# Editing a minibinder against a bacterial PIN domain nuclease

The target, a bacterial PIN domain nuclease: MKYLFDTHVMLWFLEDSDELSKRAKQILKNGEHELFWSAASYWELTVKLSLGKLKLQKGWQGLLEQEKKVNRIVDLPIYERHCEPHVTLPWIHRDPFDRLLICQAISEKLILLTKDETIRQYPVKTAW

The starting design, a helical minibinder of 63 residues: MKDTNEIFNEFLKEFLELVKEAKGDKEKLKELMKKLVEKYKEIIGGAIAEFMAEMVYYYAMED

A model of the two together, with the target as the first chain:
């Protein structure tokens, strides 16, 4: 199974948060799955930090890199082909980070690991 | 070549300076942003540059 997850899921994973479902924790820790984290999610993180809308402990970059290595999380770059599903993607909500992740998941045939019921309305596979 | 995250970090820094220049004038910010986007279309591609703009706008205009 190939999973893509967003900024919130990554942060909850780093914090070992109860916001993660039991299934989501198992997916993230199970070595049988391929796990992807998008450059778009890293960008969202940096925007929130720059605007003061998010605070992280010192050394957060190193912690993130360590967790990605330990759990074999693959960085997913943004390619022009990932933008193509946007042409036909319904306008259910306007969050550009979510919409790009949905497009990437469609393009790369990934399952979105998400709690968000709005995302489930899109033509994309989800799990939680 | 710079990686995509380095390109985005540079874009973000330039965007934040444009926010200061616009001083809350949303129409001025839109005009300034058009020039910034055209610059980055040549660096990273048109579709990606447009997403970068939408992403910074999304949180910068949120109250």
């Amino acid at each position: 199974m190939k999973y893509l997850f967003d900024t919130h899921v990554m942060l909850w994973f780093l914090e070992d948060s109860d916001e993660l479902s039991k299934r989501a924790k198992q997916i993230l820790k199970n070595g049988e799955h391929e796990l992807f984290w998008s450059a778009a999610s890293y960008w969202e993180l940096t925007v929130k930090l720059s605007l003061g809308k998010l605070k992280l402990q010192k050394g957060w970059q190193g912690l993130l890199e360590q967790e990605k290595k330990v759990n074999r999380i693959v960085d997913l770059p943004i390619y022009e082909r990932h933008c193509e599903p946007h042409v036909t993607l319904p306008w259910i909500h306007r969050d550009p980070f979510d919409r790009l992740l949905i497009c990437q998941a469609i393009s790369e045939k990934l399952i979105l690991l998400t709690k968000d019921e709005t995302i489930r309305q899109y033509p994309v596979k989800t799990a939680w | 070549m710079k990686d995509t995250n380095e390109i985005f970090n540079e874009f973000l820094k330039e965007f934040l300076e444009l926010v200061k220049e616009a001083k809350g004038d949303k129409e001025k910010l839109k005009e300034l942003m058009k020039k910034l986007v055209e610059k980055y279309k040549e660096i990273i591609g048109g579709a990606i540059a447009e997403f970068m703009a939408e992403m910074v706008y999304y949180y910068a205009m949120e109250d």

The site is mostly helical. Target W43 lies in a largely nonpolar surface that includes A40, V47, I78, P96, F97 and L100, with charged residues such as K53, E80 and R94 around it. The binder meets this surface with its first and third helices.

All structures and outcomes here are model predictions, not experimental results. Each design is made from, and compared with, the current lead, which at first is the starting design.

## L to I at position 16, Y to D at position 59

In this double mutant, predicted target binding is diminished. Binder Y59 in helix 3 hydrogen-bonds to target E44 and packs against E44, V47, K48 and F97. The shorter D59 loses E44 but keeps the other packing and a backbone hydrogen bond to target K53. Position 16 in helix 1 only grazes the target with either side chain, so position 59 is the likelier cause.

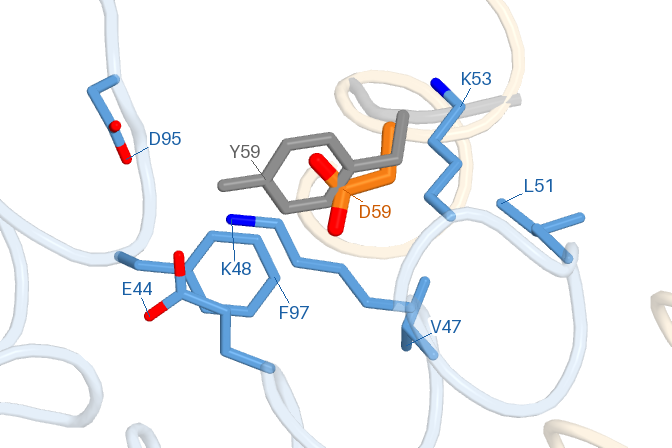
Y to D at position 59 near target E44, V47, K48 and K53, with the old side chain gray, the new one orange and target residues blue. The close-ups each come from a single predicted structure, whose polar contacts are dashed; the text follows the consensus of the predictions, so the two can differ.

## N to Y at position 9, L to I at position 12, M to I at position 52

The computed affinity of this variant comes out far behind the current lead, and no reliable pose emerges. In the lead, binder L12 rests on target T46 and V47, M52 rests on target W43, and N9 skims target T46. Isoleucine branches close to the backbone and may fit these helical positions poorly, but the bulky Y9 could also be responsible.

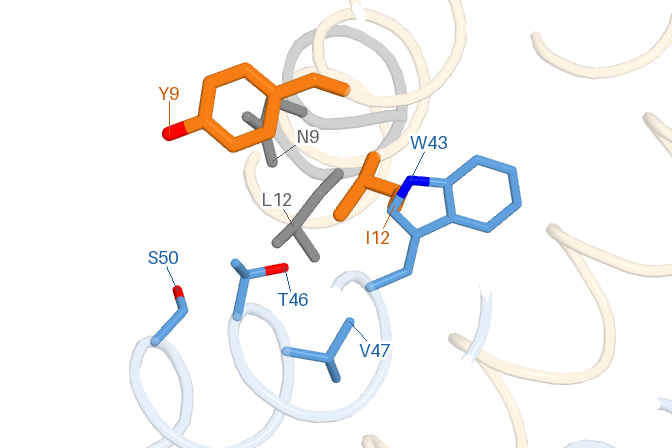
L to I at position 12 and N to Y at position 9, with target W43, T46, V47 and S50.

## F to Y at position 8, M to V at position 55, Y to F at position 58, E to D at position 62

Once these edits are made, the modelled interaction is severely undermined, leaving the binder's placement uncertain. Binder F8 and M55 both lie against target W43 in the lead, Y58 covers the target loop around D95, and E62 is marginal. Reshaping both W43 partners at once may be too disruptive, though no edit is isolated.

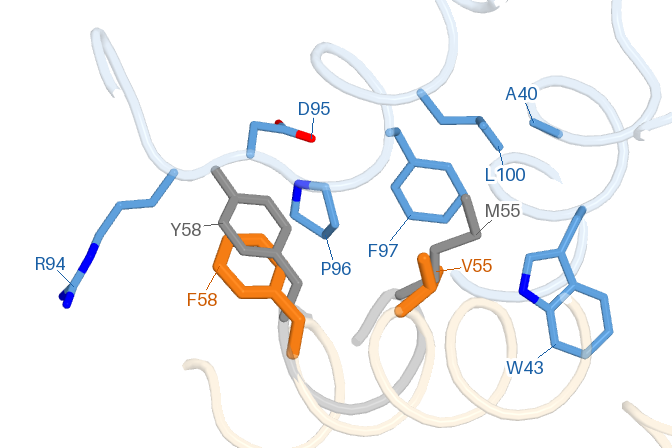
M to V at position 55 and Y to F at position 58, with target W43, D95, P96 and F97.

## Y to E at position 59

Predicted engagement of the target by the E59 variant intensifies, and it becomes the current lead. Glutamate keeps the packing on target V47, K48 and F97 and adds a salt bridge to K53. That gain apparently outweighs the lost hydrogen bond to target E44 and the like charge now beside it. The earlier aspartate, one methylene shorter, makes no such bridge, which suggests that reach matters as well as charge.

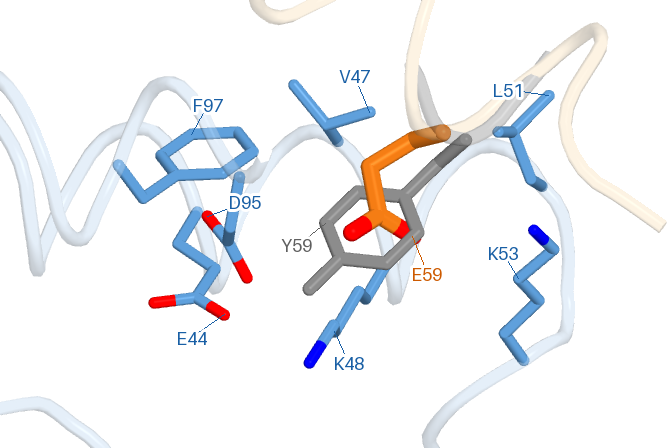
Y to E at position 59, with target E44, V47, K48, K53 and F97.

## A to N at position 47, E to D at position 54

With N47 and D54 installed, the design is expected to be a superior binder, and it takes over as lead. Near the start of helix 3, N47 retains alanine's backbone hydrogen bond to target E80 and its contact with C83, and its amide adds a further hydrogen bond to E80. Binder position 54 touches target P96 as either acid. The new bond is a plausible explanation, although the edits arrive together.

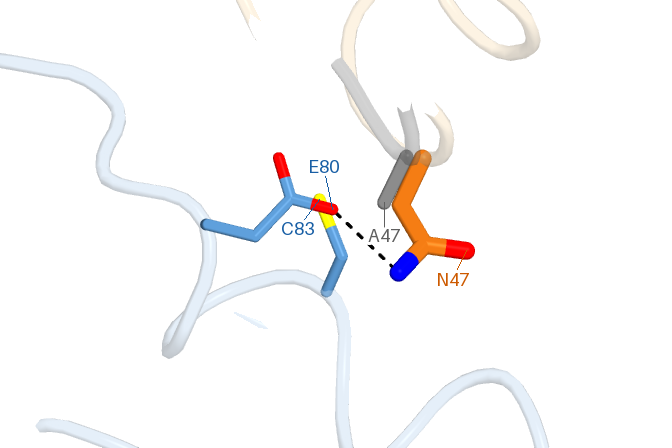
A to N at position 47, with target E80 and C83.

## F to I at position 8, N to Q at position 9, M to Y at position 55, E to A at position 59

With these edits in place, predicted binding falls sharply, and the model cannot settle on a pose. Alanine cannot make binder E59's salt bridge to target K53. Tyrosine may also crowd the space M55 occupies among target W43, P96, F97 and L100, while I8 removes an aromatic partner of W43. Their separate costs are unknown.

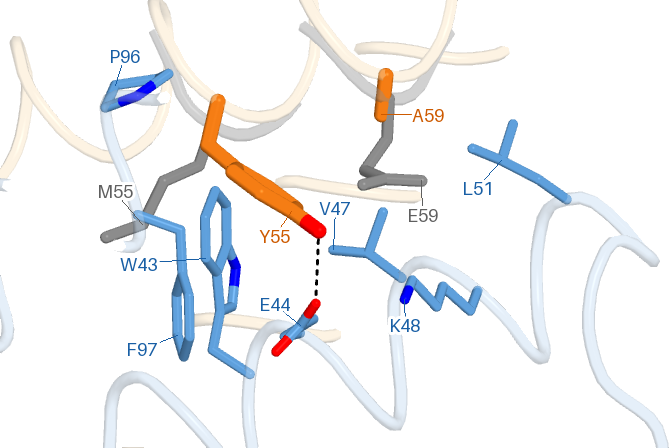
M to Y at position 55 and E to A at position 59, with target W43, V47, K48 and F97.

## T to E at position 4, N to K at position 5, M to L at position 52, M to S at position 55

This mutant shows enhanced target binding in the prediction and becomes the current lead. Binder S55 gives up methionine's contact with target L100 but hydrogen-bonds to W43, whose ring NH suits a small polar partner. Binder L52 maintains the packing on W43.

In helix 1, binder T4 only brushes the target, whereas E4 packs on target P77 and hydrogen-bonds to the I78 backbone. Binder K5 stays on target Y42, but loses asparagine's hydrogen bond to W43 and sits near the like-charged K68. Binder F8 shifts from target V47 toward A39 and I78, and F11 joins the packing on W43. The credit belongs to the whole set.

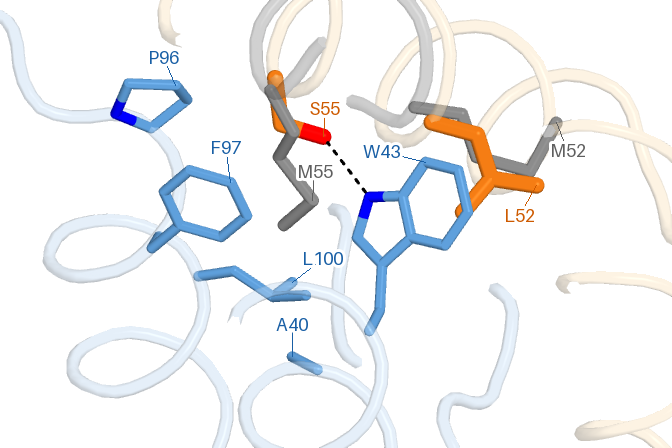
M to S at position 55 and M to L at position 52, with target W43, P96, F97 and L100.

## I to M at position 48, F to A at position 51, D to N at position 54

Set against the current lead, this variant's predicted affinity comes out far behind, with no dependable pose. In the lead, binder F51 sits among target A40, W43, I78, F97 and L100, a space alanine would probably leave hollow. Neutral N54 also forfeits the salt bridge that D54 now makes with target R94, and M48 alters the side chain lying along target I78 to E80.

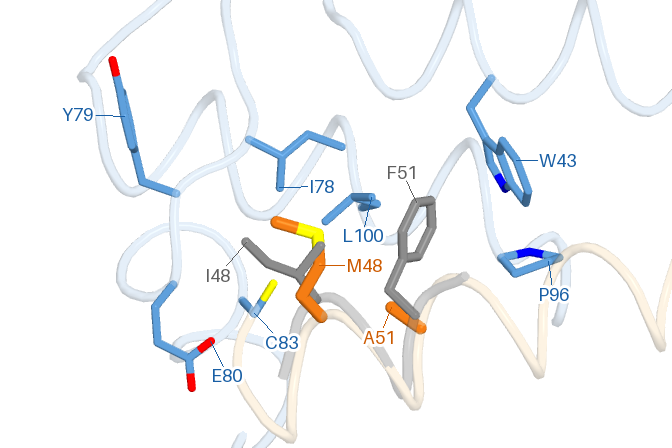
I to M at position 48 and F to A at position 51, with target W43, I78, E80 and L100.

## F to L at position 8, N to A at position 9, D to N at position 63

Once these edits are made, the computed interaction is strengthened, and all are carried forward in a new lead. Binder L8 keeps target W43 but lets go of A39 and I78. Binder A9 makes no lasting contact, and the terminal N63 loses aspartate's salt bridge to target K53. Elsewhere, binder E4 reaches target A39 and E59 packs on F97. The contacts do not clearly explain the gain, though leucine and alanine both favor helices and may steady helix 1.

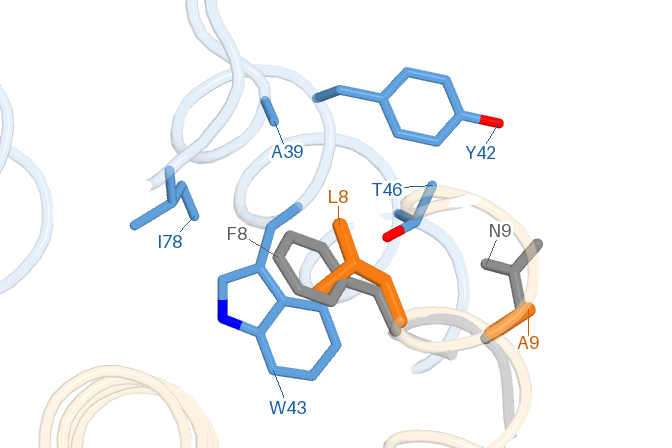
F to L at position 8 and N to A at position 9, with target A39, W43, T46 and I78.

## L to I at position 8, L to G at position 16, F to S at position 51, L to R at position 52

Modelled engagement by this variant wanes drastically, and no trustworthy pose remains. Binder S51 strips the large ring from the nonpolar center, R52 puts a charge where leucine meets target W43, and I8 reshapes another W43 partner. Glycine at position 16 may also loosen helix 1. Any of these could contribute.

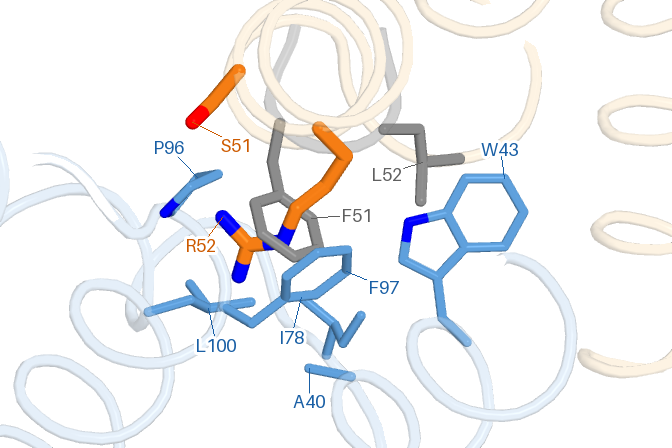
F to S at position 51 and L to R at position 52, overlaid on the lead's pose, with target W43, I78, F97 and L100.

## G to L at position 46, I to V at position 48, A to M at position 60

With L46, V48 and M60 installed, the design is predicted to be an equivalent binder, so the lead stays. Binder position 46 bonds to target E80 through its backbone, which leucine also supplies. The smaller V48 loses target Y79 but holds I78 and E80, and M60 touches target L51 just as alanine does.

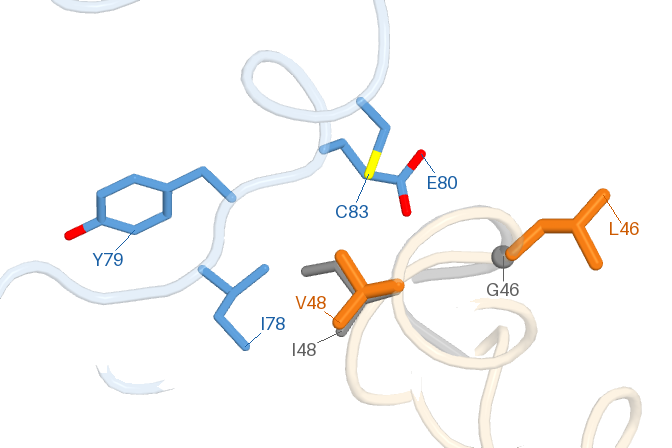
I to V at position 48 and G to L at position 46, with target I78, Y79 and E80.

## G to A at position 46

With A46 in place, expected binding stays level, and the edit is not kept. The backbone hydrogen bond to target E80 persists, and the added methyl group finds no new partner.

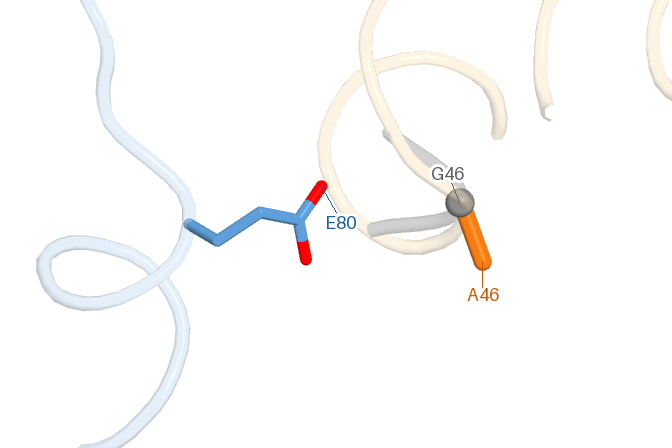
G to A at position 46, with target E80.

## E to D at position 38, G to L at position 46, I to V at position 48

In this mutant, predicted target binding is preserved, and the lead is unchanged. Binder position 38 in helix 2 has no stable target contact as either acid. Binder L46 and V48 keep their backbone bonds to target E80, and valine here retains Y79 too.

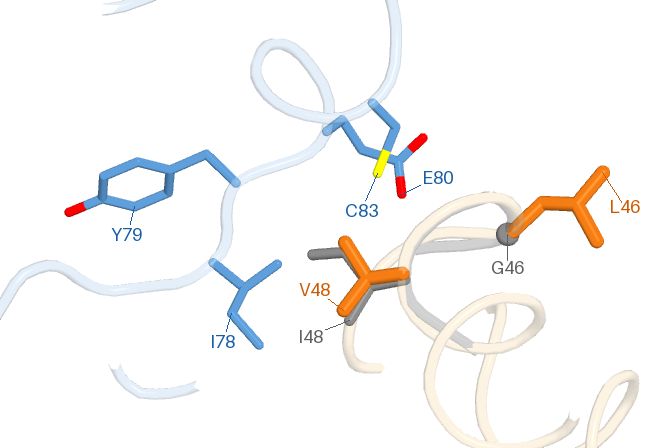
I to V at position 48 and G to L at position 46, beside target I78, Y79, E80 and C83.

## I to H at position 48, F to M at position 51, L to M at position 52

The modelled affinity of this variant comes out behind the current lead. Binder M51 keeps target L100 but trades A40, W43, I78 and F97 for C83 and H86. The more polar H48 loses its packing on target Y79 and E80, while M52 still meets W43. The loss of the central ring is a likely cause, although histidine may share the blame.

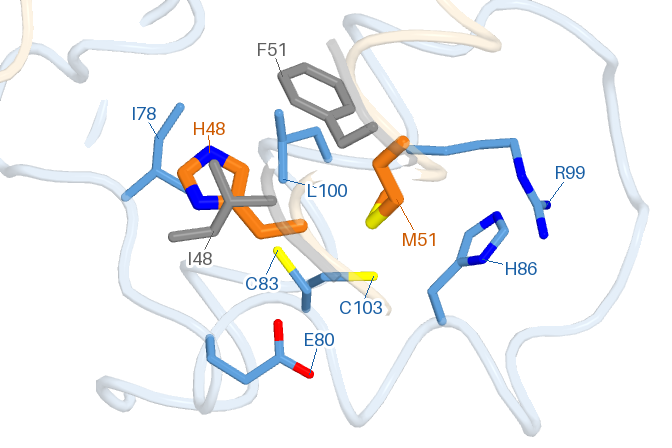
F to M at position 51 and I to H at position 48, with target I78, C83, H86 and L100.

## I to V at position 48

Once V48 is introduced alone, the predicted interaction is preserved as in the current lead, which stays. Valine makes the same contacts with target I78, Y79 and E80, so isoleucine's extra carbon appears dispensable.

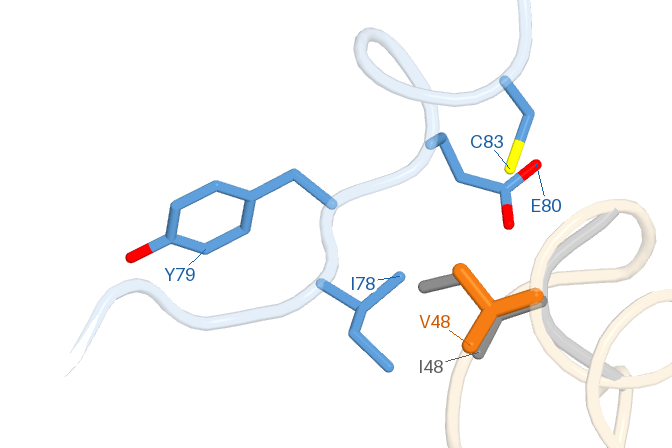
I to V at position 48, with target I78, Y79 and E80.

## I to L at position 44

Computed engagement by the L44 variant wanes. This helix 2 position hardly reaches target E80 with either residue. Yet binder E4 loses target A39 and E59 loses F97, while F51 gains P96. The effect may be indirect, through the packing of the binder's own helices.

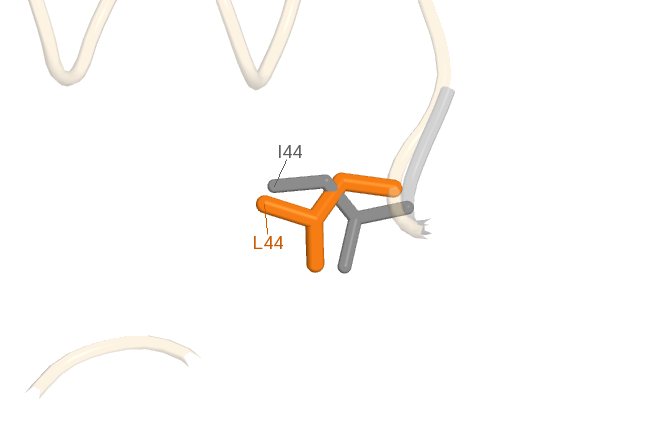
I to L at position 44, with no target residue close enough to draw.

## E to K at position 27, G to L at position 46

With K27 and L46 installed, the design is expected to be an equivalent binder, and neither edit is adopted. The charge reversal in helix 2 has no steady target partner. Binder positions 46 and 48 lose their backbone bonds to target E80 without evident cost.

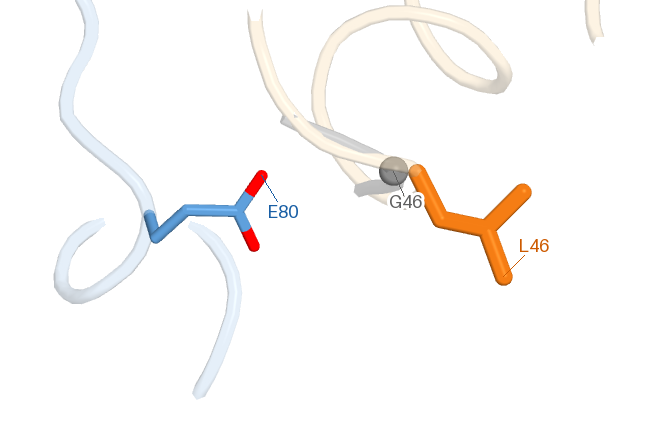
G to L at position 46, with target E80.

## K to L at position 28

With L28 in place, predicted binding stays level, and the lead stands. Neither side chain at this helix 2 position makes sustained contact with the target.

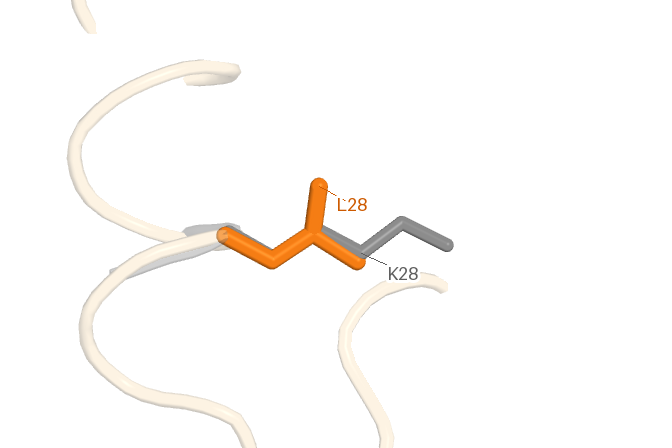
K to L at position 28, with no target residue near enough to show.

## G to L at position 46

In this single mutant, modelled target binding is preserved, and glycine is retained. Binder positions 46, 47 and 48 all lose their backbone bonds to target E80. Since those bonds survive in some other L46 designs with the same outcome, they do not appear decisive.

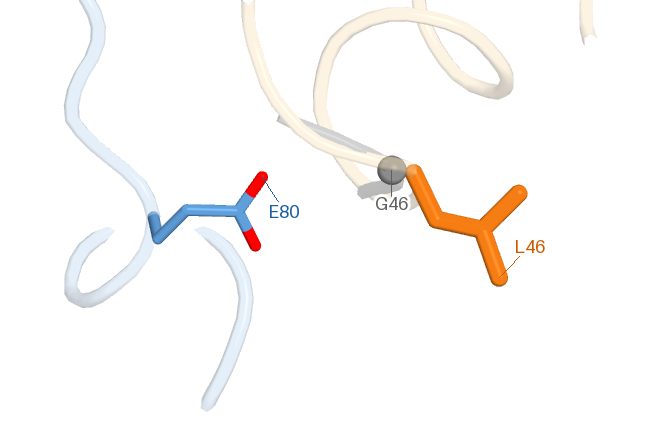
G to L at position 46, beside target E80.

## What this target wants from a binder

The best design overall is the lead that introduces L8, A9 and N63, and it is predicted to bind far better than the start, with a confidently modelled interface.

Its sequence: MKDEKEILAEFLKEFLELVKEAKGDKEKLKELMKKLVEKYKEIIGGNIAEFLADSVYYEAMEN

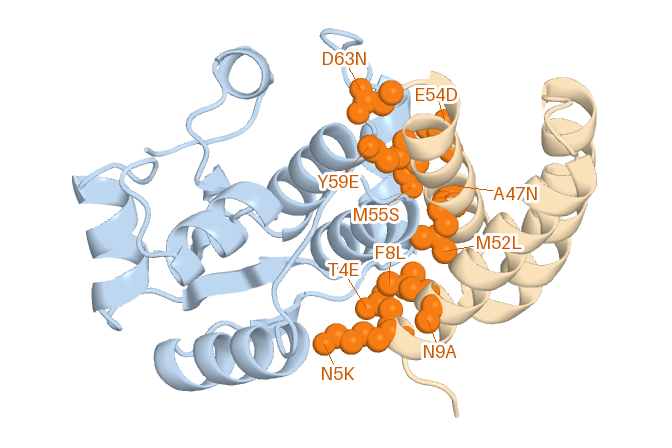
The final complex, with the target pale blue, the binder pale orange and side chains that differ from the start as orange spheres.

The predictions favor nonpolar packing around target W43, supplied by binder L8, F11, L12, F51, L52 and V56, with a small hydrogen-bonding serine at position 55. Phenylalanine appears best suited to position 51, where it also reaches target I78, F97 and L100. Position 48 accepts isoleucine or valine.

Around that center, they favor matched polar groups. Binder E59 reaches target K53, binder D54 and E62 pair with target R94, and binder K5 pairs with target E65. Binder N47 hydrogen-bonds to target E80, and binder E4 to the backbone of target I78. Of these, only E59 is tested as a single edit.

The predictions argue against leucine at position 44. They also disfavor designs that shrink F51, shorten E59, put arginine at position 52, or place valine or tyrosine at position 55, though these edits appear only in combinations. The substitutions tried at positions 27, 28, 38, 46 and 60 make little predicted difference.